Mutating a nanobody against a YbaB/EbfC family protein

The target is a YbaB/EbfC family nucleoid-associated protein from Aestuariivivens sediminis.

Target sequence: MFGDMMSMMGKLKETQKKVEETKRCLDTISINALSDDGNIKITITANRIIKDIDINDSLLQDKVQLEKDLIFTLNKAIEQATKVNETELAAVAKEGLPNIPGLDMFK

Starting nanobody, numbered sequentially: DVQLQASGGGSVQAGGSLRLSCVASQNISNINIMGWYRQVPGSQRERVALIMGGPILTAGSVEGRFTISRDNAKNSIYLQMNNLKPEDSAVYYCRAYFNDYYWGQGTQVTVSS

Predicted structure:
């Protein structure tokens, strides 16, 4: 019993370290999202920090179209970054989940 | 659409070595997330080794024995497996993120005592 608790606490601490390491690694992951016609490129980190916005000059003459395409592309970038973020954090957290009886939900 | 082709599995004696290869159908030079997973029948896939940005993340059970690497010129990701143990027997899968996550087909590794 005591040895099992100490072993579980050690695994939880090691998992916490791996989660923090993964969060730092996610800052180094760049994801590019493109508008449908490719005239807008958003570069975002997997922690959802926008690094760059590249807009083709052809859109500069049409403010309404530019704003619509930018909103679409920004939301696409956020969705892609969120998928990577949640996927990698869930994987490292699940890897470290010990055999804790009765713990079957996180809300 | 991206295809990943994993190969290099086989049967070896304990203490032996294998090198797994994964060839991508697209250029991997700008790909920041790639690695290897394994699955024993009846279990979920578990992460073995992952390149994530610059860092390499390695499962504790294979630390010091397995090395992940990439060769951008060959569009390839490798897993060098040394000092293999019977508990390393599994189907090994490569995975990479391009615009979504893609998996290769499995390659069987069998380590006999």
């Amino acid at each position: 019993m005591f040895g099992d608790m100490m072993s579980m606490m050690g695994k939880l601490k090691e998992t916490q370290k791996k989660v923090e390491e993964t969060k730092r690694c996610l800052d180094t992951i760049s994801i590019n999202a493109l508008s449908d016609d490719g005239n807008i490129k958003i570069t975002i980190t997997a922690n959802r920090i926008i690094k760059d916005i590249d807009i083709n000059d052809s859109l500069l003459q049409d403010k309404v179209q530019l704003e619509k395409d930018l909103i679409f592309t920004l939301n696409k970038a956020i969705e892609q970054a969120t998928k990577v973020n949640e996927t990698e954090l869930a994987a490292v957290a699940k890897e470290g989940l010990p055999n804790i009886p009765g713990l079957d939900m996180f809300k | 659409d991206v295809q990943l082709q994993a190969s290099g599995g086989g049967s070896v004696q304990a203490g032996g070595s294998l090198r797994l290869s994964c060839v991508a159908s697209q250029n991997i030079s700008n790909i920041n997330i790639m690695g290897w997973y394994r699955q024993v029948p009846g279990s979920q896939r578990e992460r073995v080794a992952l390149i994530m940005g610059g860092p390499i993340l390695t499962a504790g059970s294979v630390e010091g024995r397995f090395t992940i690497s990439r060769d951008n010129a060959k569009n390839s990701i490798y897993l060098q497996m040394n000092n293999l143990k019977p508990e390393d027997s599994a189907v090994y899968y490569c995975r990479a993120y391009f615009n979504d996550y893609y998996w290769g087909q499995g390659t069987q590794v069998t380590v006999s005592s």

Every structure and outcome here is a computer prediction, and none is a laboratory measurement.

Q: What does G53→V/R95→H/D100→H/Y101→L do to the starting nanobody?

A: It is predicted to impair binding greatly, and no reliable pose emerges. In CDR3, R95 and D100 originally form salt bridges with target E88 and K83, while Y101 hydrogen-bonds to E88. Mostly neutral histidines and a nonpolar leucine probably cannot replace these interactions.

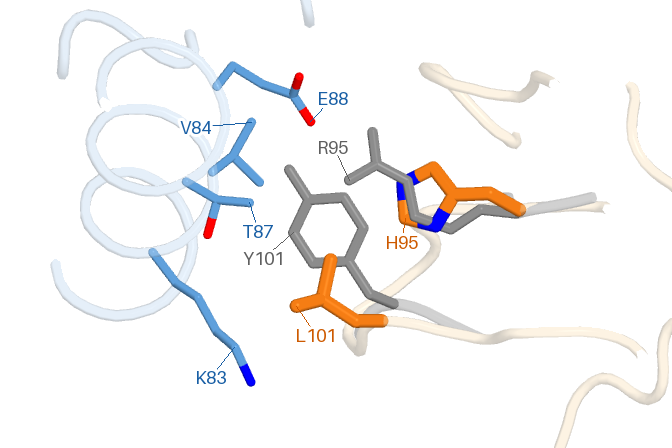
Y101→L and R95→H on the earlier pose near target K83, T87 and E88, with old side chains gray, new ones orange and target residues blue. Throughout, dashed lines are the polar contacts of just the one model drawn; the text follows the consensus of the predictions, so the two can differ.

Q: How does I33→L/Y97→I fare?

A: Binding is predicted to be greatly impaired, with no dependable pose. I33 in CDR1 rests against target I29, and Y97 in CDR3 against target V84. Both replacements are hydrophobic, so shape may be the difficulty.

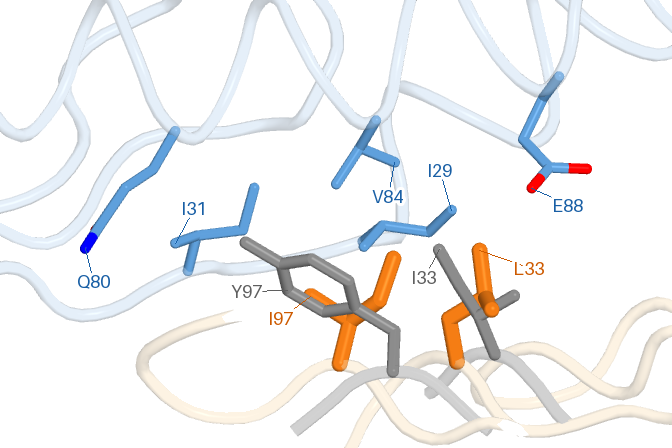
I33→L and Y97→I near target I29 and V84.

Q: What about I31→L/N32→Q in CDR1?

A: This is predicted to improve binding and becomes the running best. Q32 keeps asparagine's packing against target I29 and adds a hydrogen bond to the backbone of target S30, plausibly through its longer reach. Binder position 31 makes no lasting contact either way.

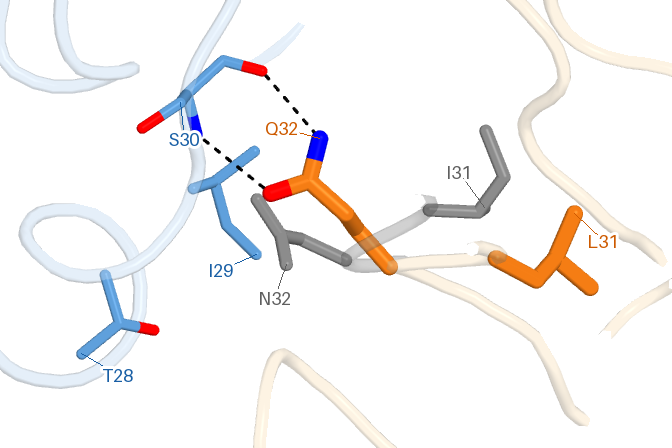
N32→Q and I31→L near target I29 and S30.

Q: What follows from G53→N/Y101→S?

A: The variant is predicted to impair binding severely and has no trustworthy pose. Serine seems too short to replace Y101, which covers target V84 and T87 and hydrogen-bonds to E88. Asparagine may also crowd CDR2, where G53 grazes target T28 and I29.

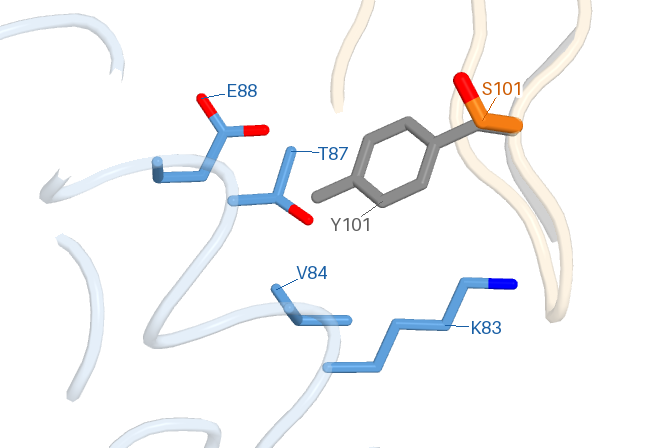
Y101→S on the earlier pose, near target V84, T87 and E88.

Q: And M52→D/L57→N/T58→I/A59→D, all in CDR2?

A: These are predicted to impair binding greatly, leaving the pose uncertain. In the running best, M52 lies against target C25, L26, I29 and E88, and L57 against E21, T22 and C25. The aspartates would bring negative charge to a largely nonpolar patch and near target E88 and E95, a likely mismatch.

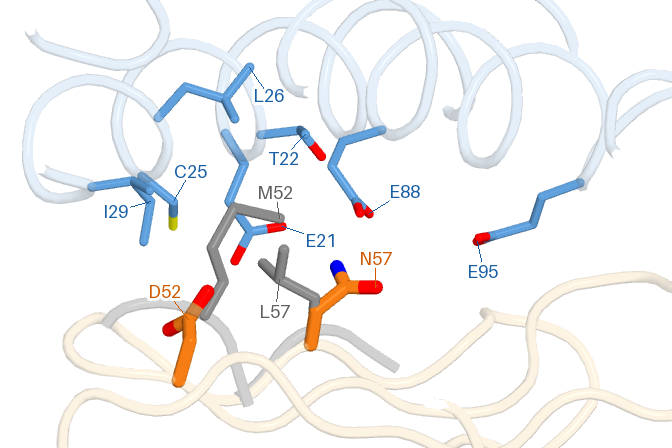
M52→D and L57→N on the earlier pose, near target C25, L26 and I29.

Q: What happens with Q32→L/L50→Y/G53→Q/Y101→I?

A: Again binding is predicted to be severely impaired, without a credible pose. Leucine and isoleucine side chains cannot supply the hydrogen bonds of Q32 to target S30 and Y101 to target E88. Added bulk at CDR2 positions 50 and 53 may contribute.

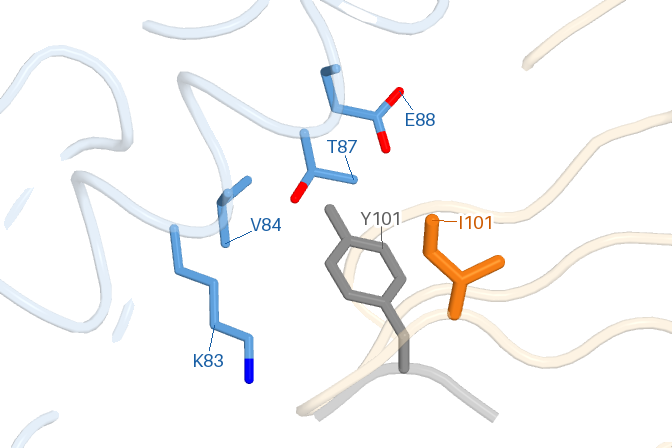
Y101→I near target V84, T87 and E88.

Q: What does Q32→N/I33→S do?

A: It is predicted to impair binding greatly. Binder N32 keeps the hydrogen bond to target S30, but S33 only brushes target I29, where isoleucine packed against both I29 and E88. That lost packing may matter here, though the mutations are not separated.

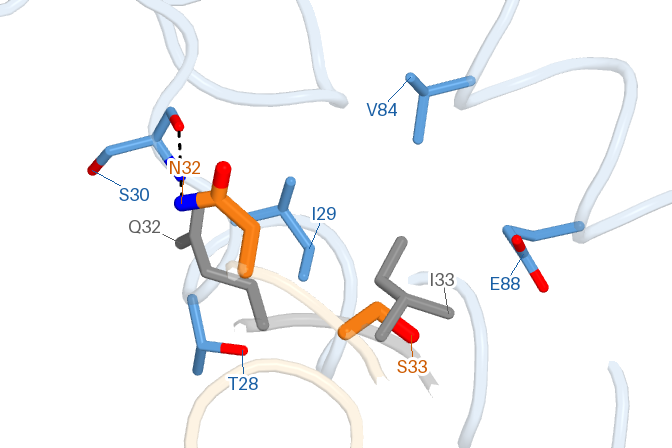
Q32→N and I33→S near target I29, S30 and E88.

Q: How about M34→T in CDR1 with F98→L in CDR3?

A: The pair is predicted to improve binding and joins the running best. Neither position touches the target consistently, before or after, so the contacts do not explain the gain.

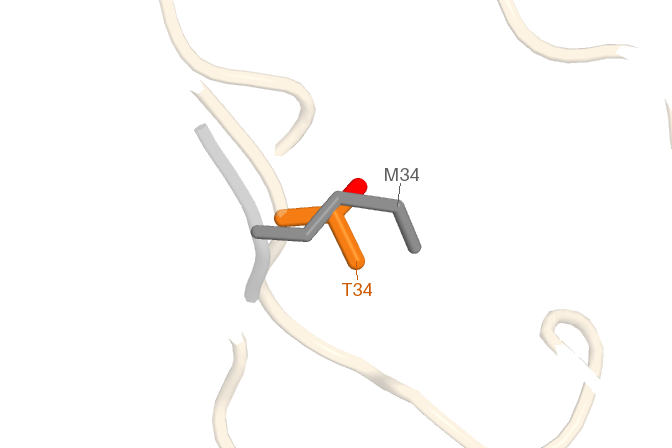
M34→T, with no target residue close enough to draw.

Q: Where does I33→S/P55→L lead?

A: Binding is predicted to be greatly impaired. In CDR2, L55 spreads across target E21, T22 and C25, where proline met only C25, and framework R47 gains a salt bridge to target E88. However, S33 loses isoleucine's packing, and L57 shifts from target E21 and T22 to K18.

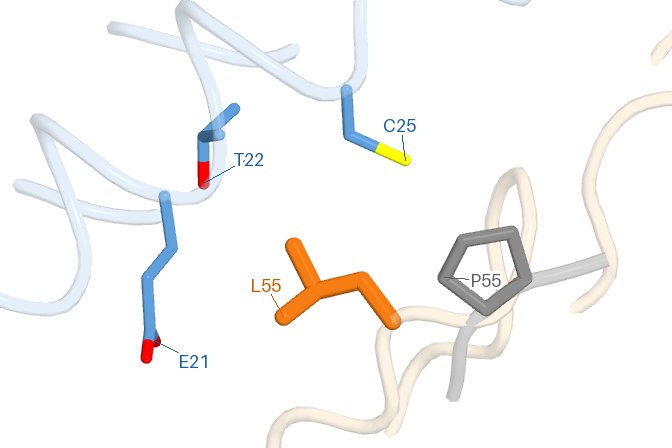
P55→L near target E21, T22 and C25.

Q: What comes of Q32→N/L57→N/Y97→L/D100→E?

A: This is predicted to impair binding, and the pose shifts. Binder N32 and L97 keep the contacts of their predecessors, but N57 leaves the target helix and E100 loses the salt bridge with target K83. Keeping the charge alone appears insufficient.

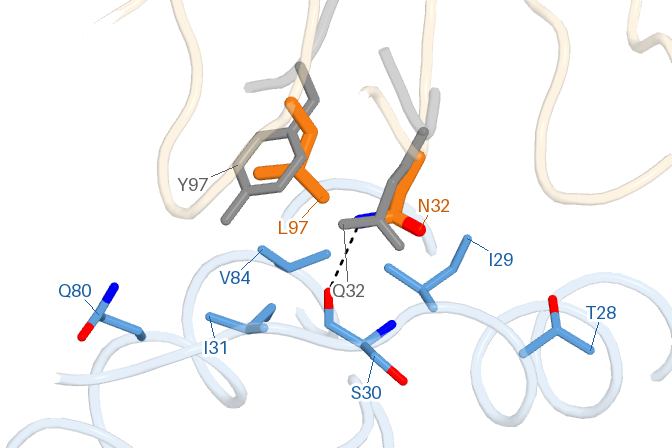
Q32→N and Y97→L near target I29, S30 and V84.

Q: What about I33→S/P55→L/I56→K/Y97→L?

A: This combination is predicted to improve binding and becomes the running best. L55, L57 and R47 rearrange as they did with I33→S/P55→L, so adding I56→K/Y97→L reverses that outcome. The contacts do not show why: L97 packs against target V84 as tyrosine did, and K56 has no steady partner. Lysine might suit the acidic neighborhood of target E21.

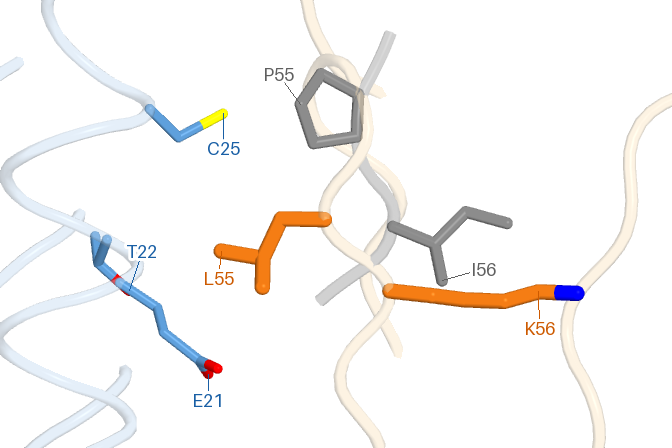
P55→L and I56→K near target E21, T22 and C25.

Q: What is the effect of T58→A/L98→G?

A: It is predicted to impair binding. Binder position 58 skims target K18 and E95 either way, and G98 loses only a faint touch on target S30. The contacts explain little, although glycine could loosen CDR3.

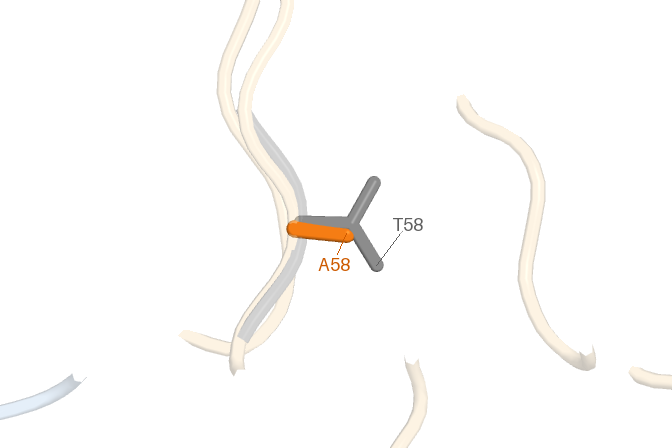
T58→A, with no target residue close enough to draw.

Q: And N30→S/Q32→N/T58→Y/D100→G?

A: The variant is predicted to impair binding greatly. Glycine removes D100's salt bridge to target K83 and hydrogen bond to target Q80, and binder N32 no longer packs against target S30. A backbone hydrogen bond from Y58 to target K18 apparently cannot compensate.

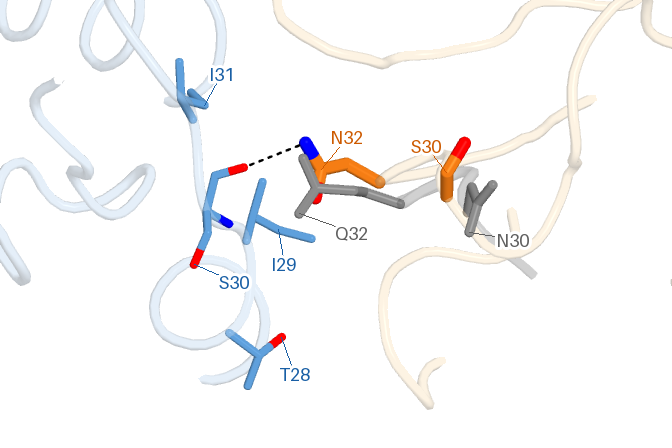
Q32→N and N30→S near target I29 and S30.

Q: How does S33→D/L50→G fare?

A: Binding is predicted to be impaired. Where serine lightly touched target E88, aspartate places a like charge, probably causing repulsion. G50 also gives up leucine's slight contact with that glutamate.

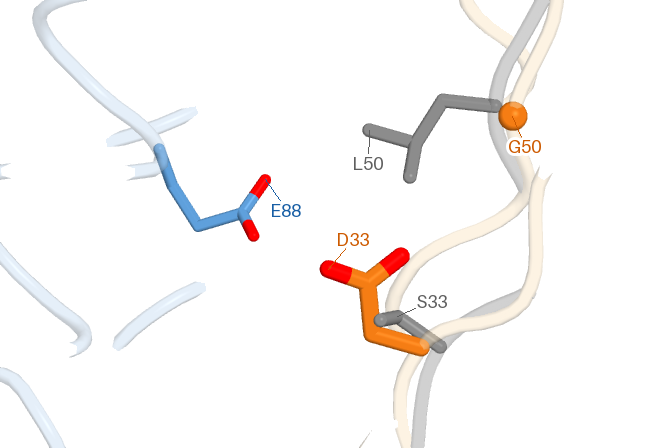
S33→D and L50→G near target E88.

Q: What happens with G54→V/L55→I/R95→V/N99→T?

A: These are predicted to impair binding severely, and no convincing pose forms. Valine cannot replace R95's salt bridge to target E88. Threonine may disrupt N99's packing on target I31 and N32 and its hydrogen bonds with N32 and Q80, while the branched replacements could strain CDR2.

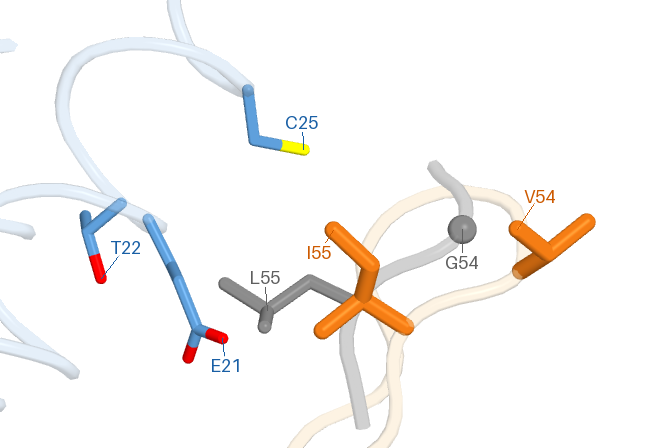
L55→I and G54→V on the earlier pose, near target E21, T22 and C25.

Q: What does G53→S/D100→G do?

A: It is predicted to impair binding. S53 gains a hydrogen bond to target T28, but G100 lets go of target Q80 and K83, and binder N99 loses its bond to Q80 too. The CDR3 losses plausibly outweigh the gain.

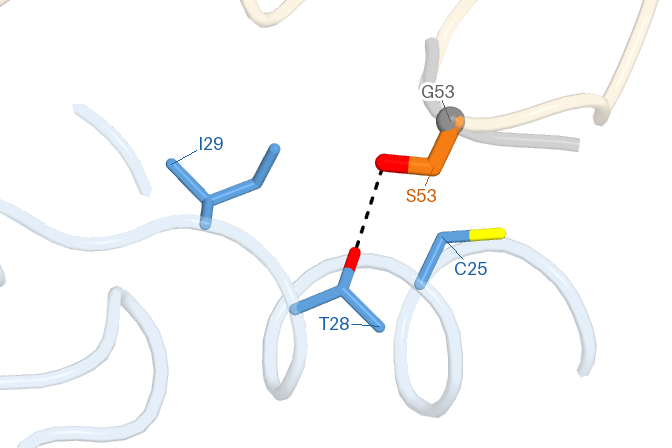
G53→S near target C25, T28 and I29.

Q: What about M52→I/G53→D?

A: Binding is predicted to be greatly impaired, with no reliable pose. Branched isoleucine may fit poorly where flexible methionine spans target C25, L26, I29 and E88, and aspartate adds bulk and charge where glycine just meets C25.

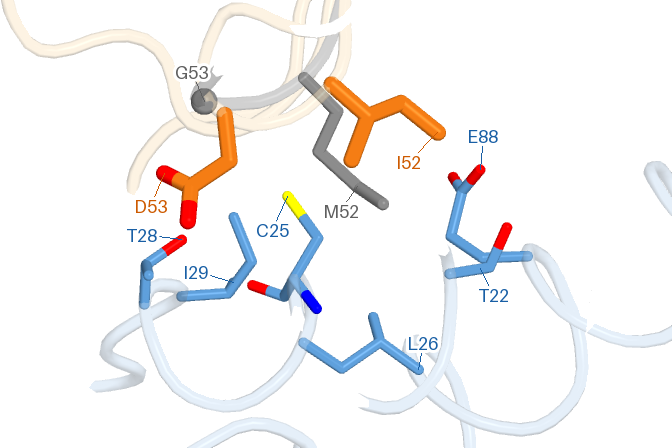
M52→I and G53→D near target C25, L26 and I29, on the earlier pose.

Q: What is the result of Q32→N/T58→Y?

A: The pair is predicted to impair binding. Binder N32 retains the hydrogen bond to target S30 but loses packing there, and Y58 only grazes target K18 and E95, as threonine did. The harm is smaller than when N30→S/D100→G accompanies them, consistent with a useful role for D100.

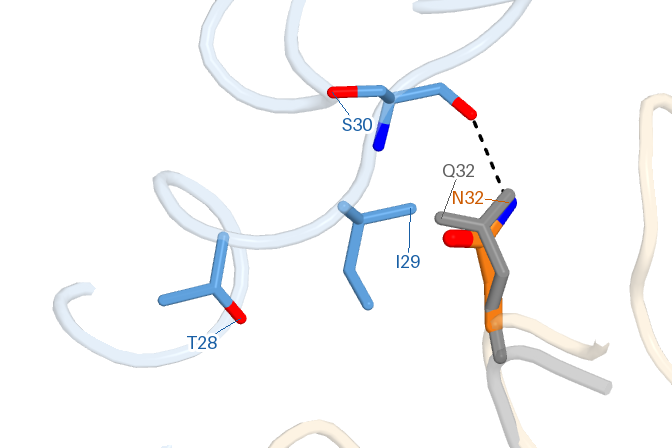
Q32→N near target I29 and S30.

The best design overall carries I31→L/N32→Q/I33→S/M34→T/P55→L/I56→K/Y97→L/F98→L and is predicted to improve binding greatly over the start, with a confidently modelled interface.

Final sequence: DVQLQASGGGSVQAGGSLRLSCVASQNISNLQSTGWYRQVPGSQRERVALIMGGLKLTAGSVEGRFTISRDNAKNSIYLQMNNLKPEDSAVYYCRALLNDYYWGQGTQVTVSS

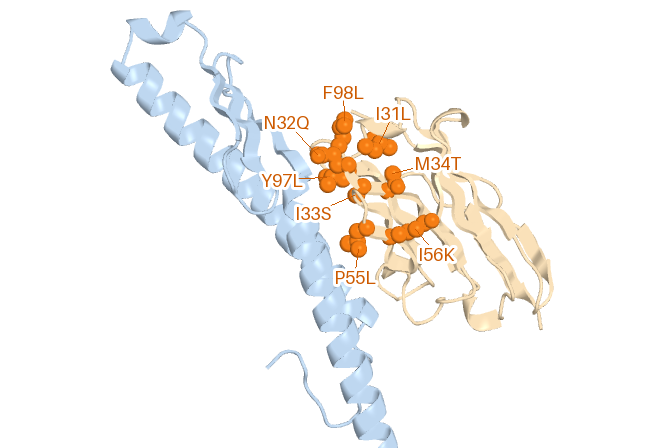
The final complex, with the target pale blue, the binder pale orange and side chains that differ from the start as orange spheres.

What this target wants must be inferred from mutations made in groups. The predictions favor hydrophobic side chains on its helices: binder M52 against C25 and L26, L55 against E21, T22 and C25, L57 against K18 and V92, and L97 against V84. Along the target strand, they favor amides that reach the backbone, with binder Q32 at S30 and binder N99 at N32.

They also favor complementary charges: binder R47 and R95 facing target E88, R47 also reaching E95, and binder D100 facing K83. Binder Y101 supplies both a ring for target V84 and T87 and a hydrogen bond to E88.

The predictions disfavor variants that put acidic residues near target E88, replace binder M52, R95, D100 or Y101, or enlarge G53. Serine at binder position 33 appears in a favored variant only alongside L55, K56 and L97, so that mutation is best judged with its partners.